Student: What surface does this antibody Fv cover on its target, a DUF3892 domain-containing protein from Sphingobacteriaceae?

Target sequence: MASYQVFCITKPNANSSHEHITHIGYYDAKTKVIIPVQAAIRRIDANPSEFYVQVGGEKAYVTVVRTKDHAPYIKTIPDGTKRDNLLSLERC

Starting Fv: VH: QVQLVQSGAEVKKPGSSVKVSCKASGYTLTDFVMHWVRQAPGQGLEWIGYIRPEVGVTEYNQKFKDKATITADESTNTAYMELSSLRSEDTAVYYCARGTVFFDYWGQGTLVTVSS VL: DIQMTQSPSTLSASVGDRVTITCSASSSIDSVHWYQQKPGKAPKLLIYTTNKLQSGVPARFSGSGSGTEFTLTISSLQPDDFATYYCHQKSNSSATFGQGTKVEVK

Here is the predicted structure of the unmutated complex.
């Protein structure tokens, strides 16, 4: 089962947090594909391994965070001691 | 243990080309972006470009767009950079470096000397 | 392209000194990464994403900053720390390095 590596994100400014990510980018073969975060959320809900980030040594799958105080947003699944690398990606 | 081992030093005449190899071990080449960086004698680091080996997509610093060609061979876990139309100002140490955002492992460097 | 300017270009220091190196970006960037390079050797990653310490790097190294101004600090310089230091950013598909800061014996 293939997963797509996210290589870029769109956010309003350099200091924006996860809840302000508006788009993610990945390659389907050589085609650059940029989708809204809402479309990414629907695909992650259907397949939890759909998207990942790999900045360090391990894959970090992208997950959906749902709280009562904010619209759903995405972040990577932290392992015990490792950090979320989604915000360190380049901008689309 | 991650290691990047580059091919040996080259001495080339102006107008010729050179192909530098970077063999990865301790990880699968297609899992990470591979960058190439040069350092002329006594100078700083200058980014050349990268390949995303999983998909074969390359990007280049505009300065090197007509100079460098970056490739990868998944079957040998090796990345390559070819430099064409060599000039004396291309004399430098050339590094491969692994990483998507930051470069966590570097090759040992390959000295390319271009002289008449 | 975003240009990275380091200061100072050369820094004379003694063992035990607190050393601060700055890196200024021509426009706002998300983060910087810091590398150490000794003569005849490849660069080595020290700090990634502005303030995160790479595995195996001594705790005397730290990073900070945001926007256009970033710093690398060595809290108590050791003999092994005499080297050249580079900042680096990748906020789009291209990457840029600062020109380097040589830390040498006073």
């Amino acid at each position: 089962m293939a997963s797509y590596q996210v290589f870029c994100i769109t956010k309003p400014n350099a200091n924006s947090s996860h809840e302000h990510i508006t788009h993610i980018g990945y390659y389907d073969a050589k085609t650059k594909v940029i989708i809204p975060v809402q479309a990414a959320i629907r695909r992650i809900d259907a397949n939890p391994s759909e998207f990942y980030v790999q900045v360090g040594g391990e894959k970090a799958y992208v997950t959906v965070v749902r709280t009562k105080d904010h619209a759903p947003y995405i972040k990577t699944i932290p392992d015990g001691t490792k950090r979320d690398n989604l915000l360190s990606l380049e901008r689309c | 243990q991650v290691q990047l081992v580059q091919s040996g030093a080259e001495v080339k005449k102006p107008g010729s080309s050179v192909k530098v190899s970077c063999k990865a071990s301790g990880y699968t080449l297609t899992d990470f972006v591979m960058h190439w960086v040069r350092q002329a004698p006594g100078q700083g680091l200058e980014w050349i470009g990268y390949i995303r080996p999983e998909v074969g997509v390359t990007e280049y610093n505009q300065k090197f767009k007509d100079k460098a060609t970056i490739t990868a061979d998944e079957s040998t876990n090796t990345a390559y950079m070819e430099l064409s139309s060599l000039r004396s100002e291309d004399t430098a140490v050339y590094y491969c470096a692994r990483g998507t955002v930051f470069f966590d492992y570097w090759g040992q460097g390959t000295l390319v000397t271009v002289s008449s | 392209d975003i240009q990275m300017t380091q200061s100072p270009s050369t820094l004379s220091a003694s063992v035990g000194d607190r050393v601060t190196i700055t890196c200024s970006a021509s426009s706002s960037i998300d983060s910087v990464h810091w590398y150490q390079q000794k003569p005849g050797k490849a660069p080595k990653l020290l700090i990634y994403t502005t303030n995160k310490l790479q595995s195996g790097v001594p705790a005397r190294f730290s990073g900070s900053g945001s926007g256009t101004e970033f710093t690398l600090t060595i809290s108590s310089l050791q003999p092994d720390d005499f080297a050249t230091y580079y900042c680096h950013q990748k906020s789009n598909s291209s990457a840029t390095f600062g020109q380097g800061t040589k830390v040498e014996v006073k």

Tutor: It covers several loops and the neighbouring strands. VH lies over aromatic and aliphatic side chains and a glycine-rich loop, while VL meets charged residues near the C-terminus. Numbering runs sequentially along each chain. All structures and outcomes here are computed predictions, untested by experiment.

Student: Taking the starting design as the incumbent, is VL S31R positive, negative or null for predicted affinity?

Tutor: Most likely positive, and strongly so. Ser31 in CDR-L1 has no stable contact with the target, whereas arginine reaches far enough to hydrogen-bond to the backbone of target Leu87 and Leu89. Those bonds seem to outweigh the cost of bringing a positive charge near target Lys11. This mutant becomes the incumbent.

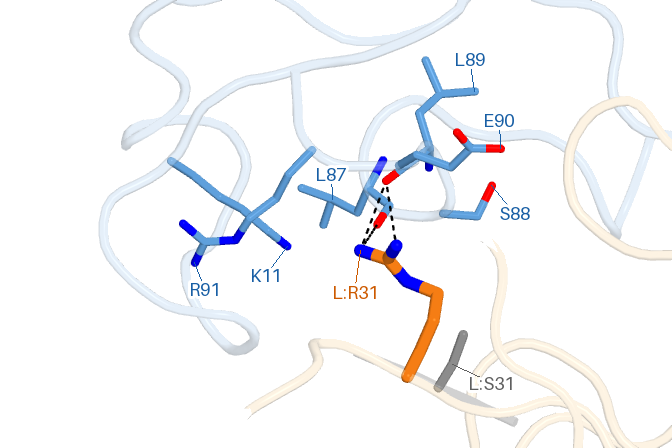
VL S31R near target Lys11 and Leu87 to Arg91, with the old side chain gray, the new one orange and target residues blue. The close-ups each come from a single predicted structure, whose polar contacts are dashed; only those that persist from model to model count as bonds in the text.

Student: Would you class VH V101A as affinity-enhancing, affinity-reducing or neutral?

Tutor: Sharply affinity-reducing in the prediction, so valine stays. Val101 in CDR-H3 nestles against target Val55 and Leu89. Alanine loses both and only grazes target Ser88, suggesting that this hydrophobic patch needs more than a methyl group to cover it.

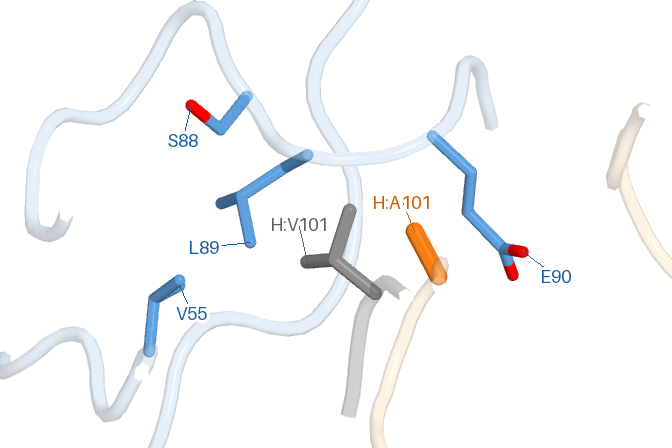
VH V101A with target Val55, Ser88, Leu89 and Glu90.

Student: Where does VH D31N land relative to the incumbent?

Tutor: On par in the prediction, so it is not adopted. Aspartate and asparagine at this CDR-H1 position both rest against target Gln54. They are similar in shape, and the contact apparently has no need of a negative charge.

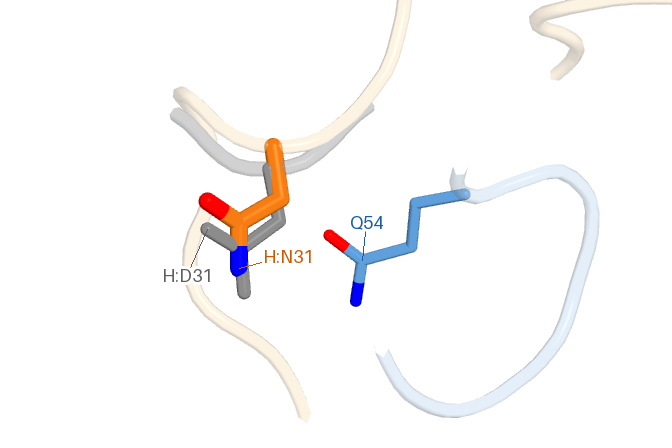
VH D31N beside target Gln54.

Student: Is binding enhanced by VH T100N?

Tutor: Yes, it is predicted to be. Thr100 in CDR-H3 hydrogen-bonds to the backbone of target Gln54. Asparagine preserves that bond and adds one to target Gln5. Its amide reaches farther than a threonine hydroxyl and can both donate and accept, which plausibly lets it serve both partners. Asn100 joins VL Arg31 in the incumbent.

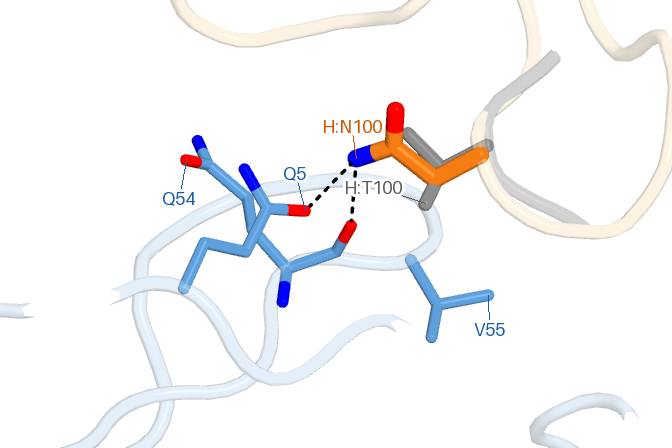
VH T100N with target Gln5, Gln54 and Val55.

Student: Suppose VH R52D is introduced. Is binding predicted to drop?

Tutor: Yes, steeply, and Arg52 is retained. This CDR-H2 arginine lies against target Phe7 and Tyr27, and its long chain and flat, cationic tip suit aromatic rings. Aspartate is short and oppositely charged. The mutant cannot be placed reliably on the target, however, so its contacts are unknown.

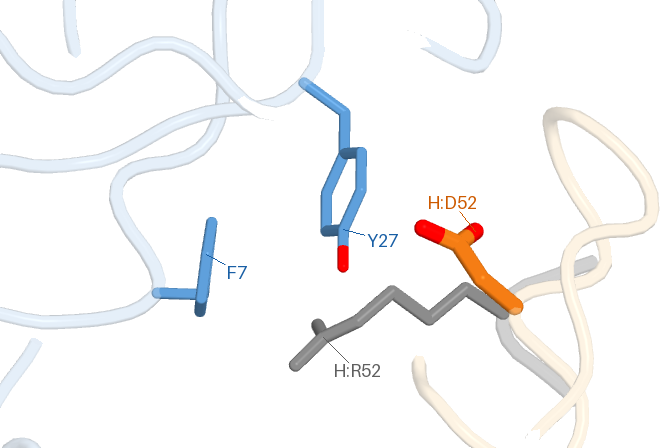
VH R52D laid onto the incumbent's pose, with target Phe7 and Tyr27.

Student: Tell me whether VH R52F improves affinity.

Tutor: No, predicted affinity falls a long way, and the incumbent stands. Phenylalanine keeps the contact with target Tyr27 but loses Phe7. With the aspartate result, this suggests that the site needs arginine's reach, its charge or both, and that a ring alone is no substitute.

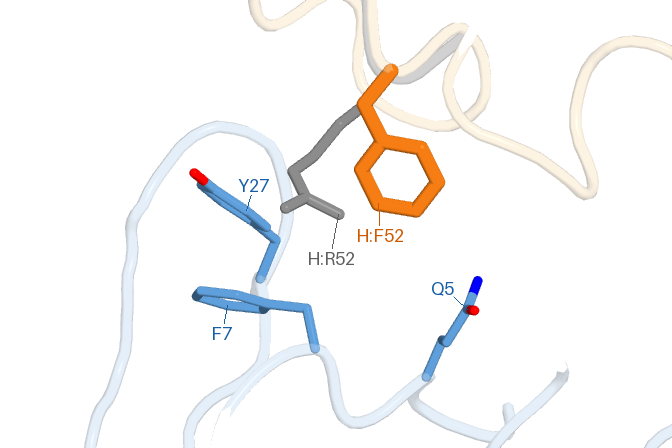
VH R52F with target Gln5, Phe7 and Tyr27.

Student: How do you rate VH N100P: positive, negative or null?

Tutor: Most likely very negative, so Asn100 remains. Proline touches target Val55 but gives up the hydrogen bonds to target Gln5 and the Gln54 backbone. Next door, VH Val101 loses its own contact with Val55, perhaps because the rigid proline ring reshapes CDR-H3. A new contact between VL Tyr48 and target Arg83 does not appear to compensate.

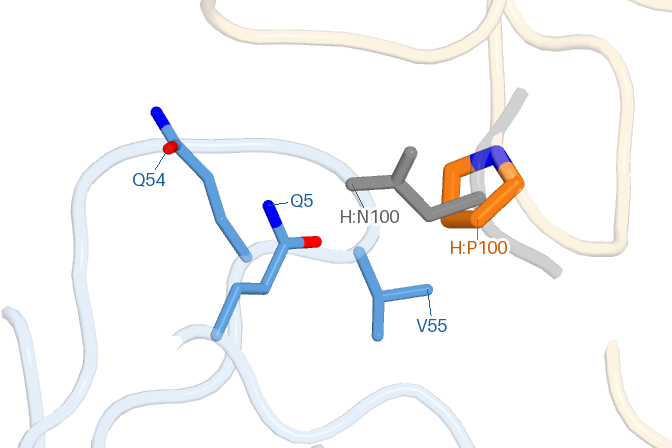
VH N100P with target Gln5, Gln54 and Val55.

Student: Which class does VL T49L fall into: enhancing, reducing or neutral?

Tutor: Affinity-enhancing, as computed. Thr49 in CDR-L2 only brushes target Ser88, in a short helix, while the longer leucine settles against it. VL Arg31 also gains a hydrogen bond to the Ser88 backbone. The benefit may come from the closer fit, that bond or both. Leu49 is carried forward in the new incumbent.

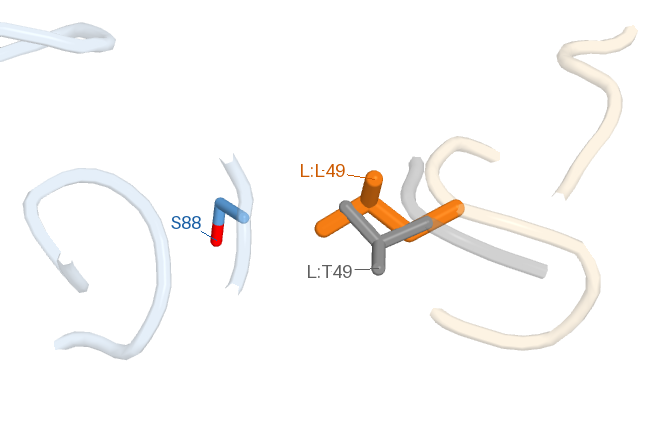
VL T49L beside target Ser88.

Student: Where does VL D30L stand against that incumbent?

Tutor: Far below it in the prediction, so it is discarded. Asp30 in CDR-L1 touches target Ala14 and Arg91 and forms a salt bridge with the latter. Leucine touches both but cannot pair with the charge, and VL Asn92 loses its hydrogen bond to the Arg91 backbone. VL Arg31 picks up a bond to the target Leu87 backbone and a contact with Ser88, yet the weakened hold on Arg91 seems to count for more.

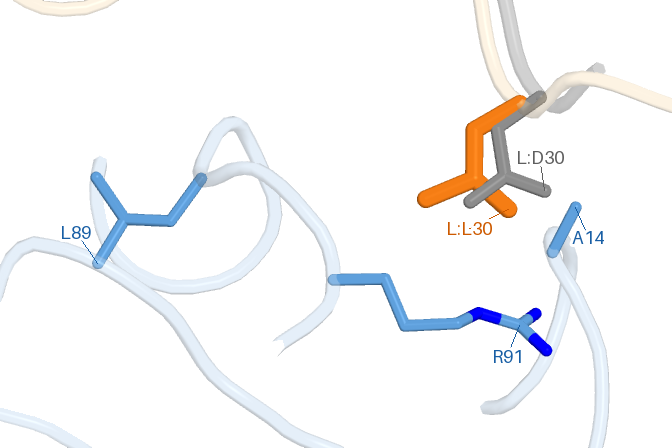
VL D30L with target Ala14, Leu89 and Arg91.

Student: Does VL Y48N enhance binding?

Tutor: No, predicted binding is essentially unaltered, and tyrosine stays. Tyr48, a framework residue, leans on target Arg83 in the incumbent, while asparagine makes no lasting contact. A ring against an arginine can be favorable, but this one appears to contribute little.

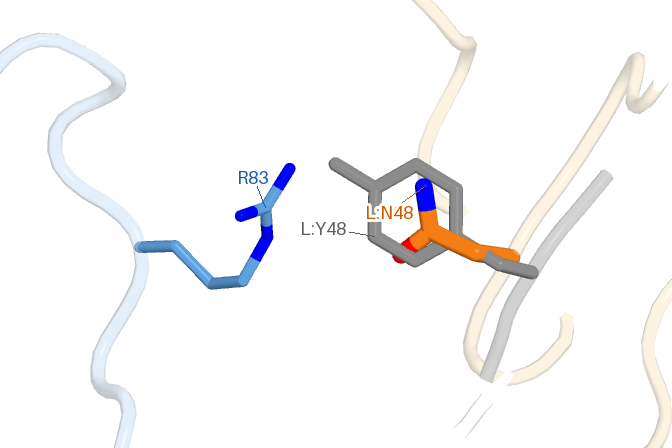
VL Y48N near target Arg83.

Student: Assume VH V57W is introduced. Does predicted binding drop?

Tutor: Yes, it is expected to drop, so the incumbent is unchanged. Val57 in CDR-H2 fits against target Tyr27 and Lys30. Tryptophan keeps Tyr27 but trades Lys30 for target Lys32. The bulky indole may fit this spot less well than compact valine does.

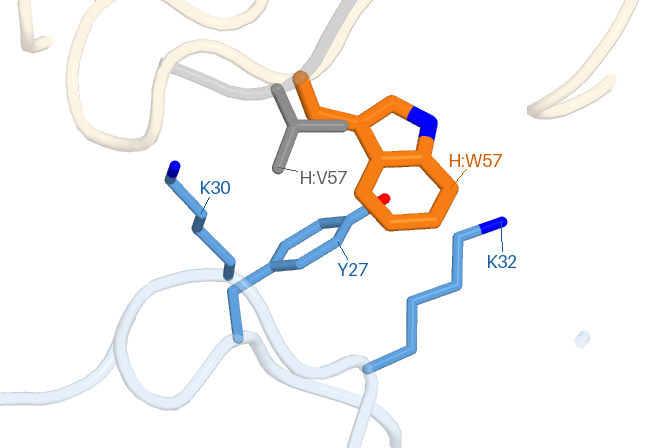
VH V57W with target Tyr27, Lys30 and Lys32.

Student: Can you say whether VH F32Y improves affinity?

Tutor: Predicted affinity holds steady, and Phe32 is kept. Either ring at this CDR-H1 position lies against target Gln54 and Gly56, and tyrosine adds a hydrogen bond to the backbone of target Gly57. That bond may merely repay the cost of stripping water from the polar groups.

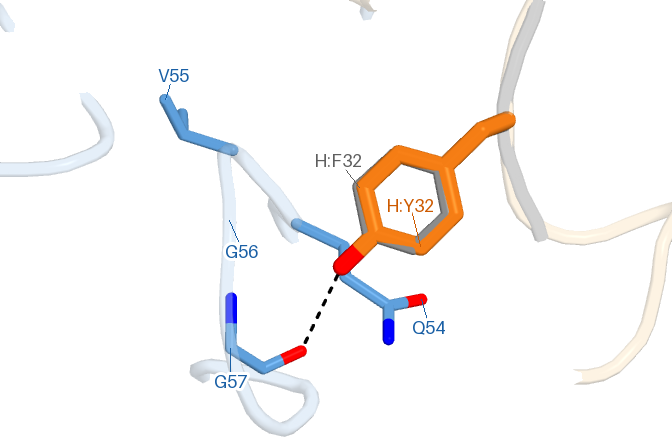
VH F32Y with target Gln54, Val55, Gly56 and Gly57.

Student: Is VH G56S positive, negative or null for affinity?

Tutor: Null, most likely, so glycine remains. The backbone of Gly56 in CDR-H2 hydrogen-bonds to target Lys30, whereas serine makes only glancing contact with that lysine. The loss has no evident cost, which suggests the bond is dispensable.

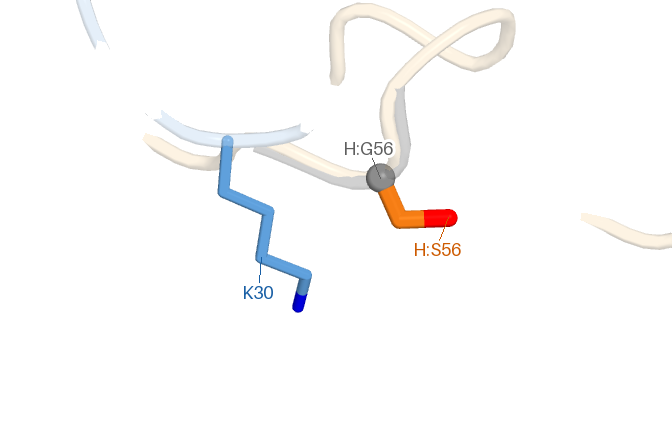
VH G56S beside target Lys30.

Student: How would you classify the effect of VL D30Y on affinity?

Tutor: Affinity-reducing in the prediction, so Asp30 stays. Tyrosine spreads over target Lys11, Asn13, Ala14, Glu90 and Arg91, hydrogen-bonding to Arg91 and the Lys11 backbone. VL Arg31 also gains a bond to the target Leu87 backbone. But the salt bridge disappears, as do the VL Asn92 bond to the Arg91 backbone and the VH Asp31 contact with target Gln54. Leucine and tyrosine both forfeit the same links to Arg91, so those probably matter more than broad coverage.

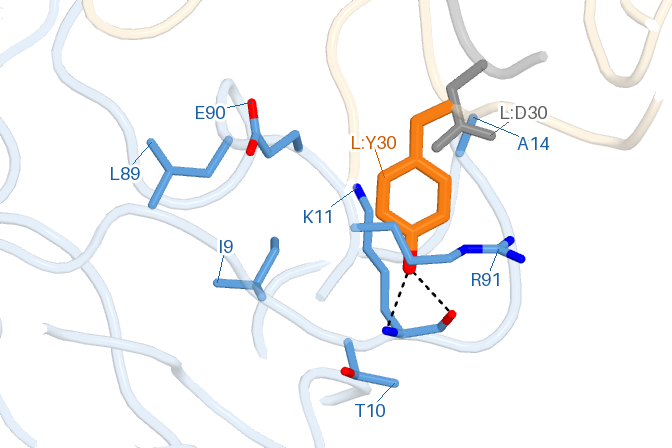
VL D30Y with target Ile9, Thr10, Lys11, Ala14, Leu89, Glu90 and Arg91.

Student: Where does VL Y48V land beside the incumbent?

Tutor: Level with it in the prediction, so it is not taken up. Valine, like asparagine, lets go of target Arg83. With both a polar and a nonpolar replacement tolerated, the tyrosine contact looks peripheral.

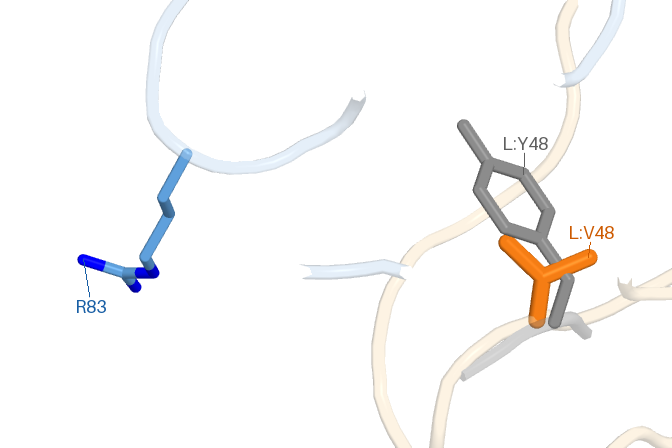
VL Y48V near target Arg83.

Student: Which design comes out best overall?

Tutor: The one combining VL S31R, VH T100N and VL T49L. It is predicted to bind far better than the starting Fv, and its interface is modelled with confidence.

Final Fv: VH: QVQLVQSGAEVKKPGSSVKVSCKASGYTLTDFVMHWVRQAPGQGLEWIGYIRPEVGVTEYNQKFKDKATITADESTNTAYMELSSLRSEDTAVYYCARGNVFFDYWGQGTLVTVSS VL: DIQMTQSPSTLSASVGDRVTITCSASSSIDRVHWYQQKPGKAPKLLIYLTNKLQSGVPARFSGSGSGTEFTLTISSLQPDDFATYYCHQKSNSSATFGQGTKVEVK

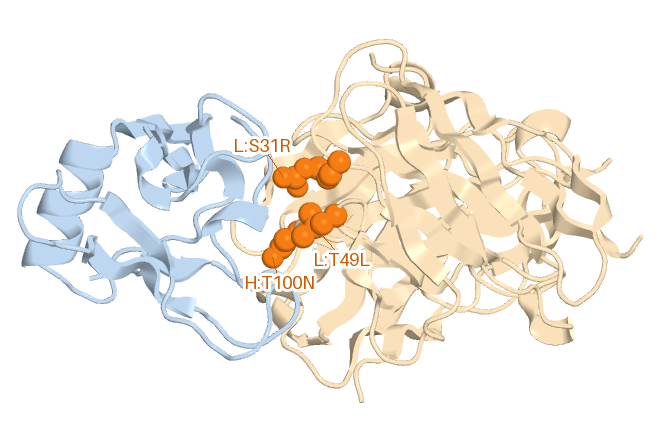
The whole final complex, with the target pale blue, the binder pale orange and the side chains that differ from the start as orange spheres.

Student: What does this target want from a binder?

Tutor: In VH, the predictions favor arginine at 52 across target Phe7 and Tyr27, a compact hydrophobic residue at 57, asparagine at 100 to link target Gln5 and Gln54, and valine at 101 against target Val55 and Leu89. In VL, they favor aspartate at 30 to pair with target Arg91, arginine at 31 to reach the target backbone around Ser88, and leucine at 49 against that serine. VL Lys90 and Asn92 also engage target Glu90, though neither is varied here.

VH 31, 32 and 56 and VL 48 tolerate the replacements tried, without predicted gain. The predictions argue against shrinking VH Val101, putting proline at VH 100 or tryptophan at VH 57, swapping VH Arg52 for an acid or a plain ring, and giving up the charge of VL Asp30, even for more extensive contact.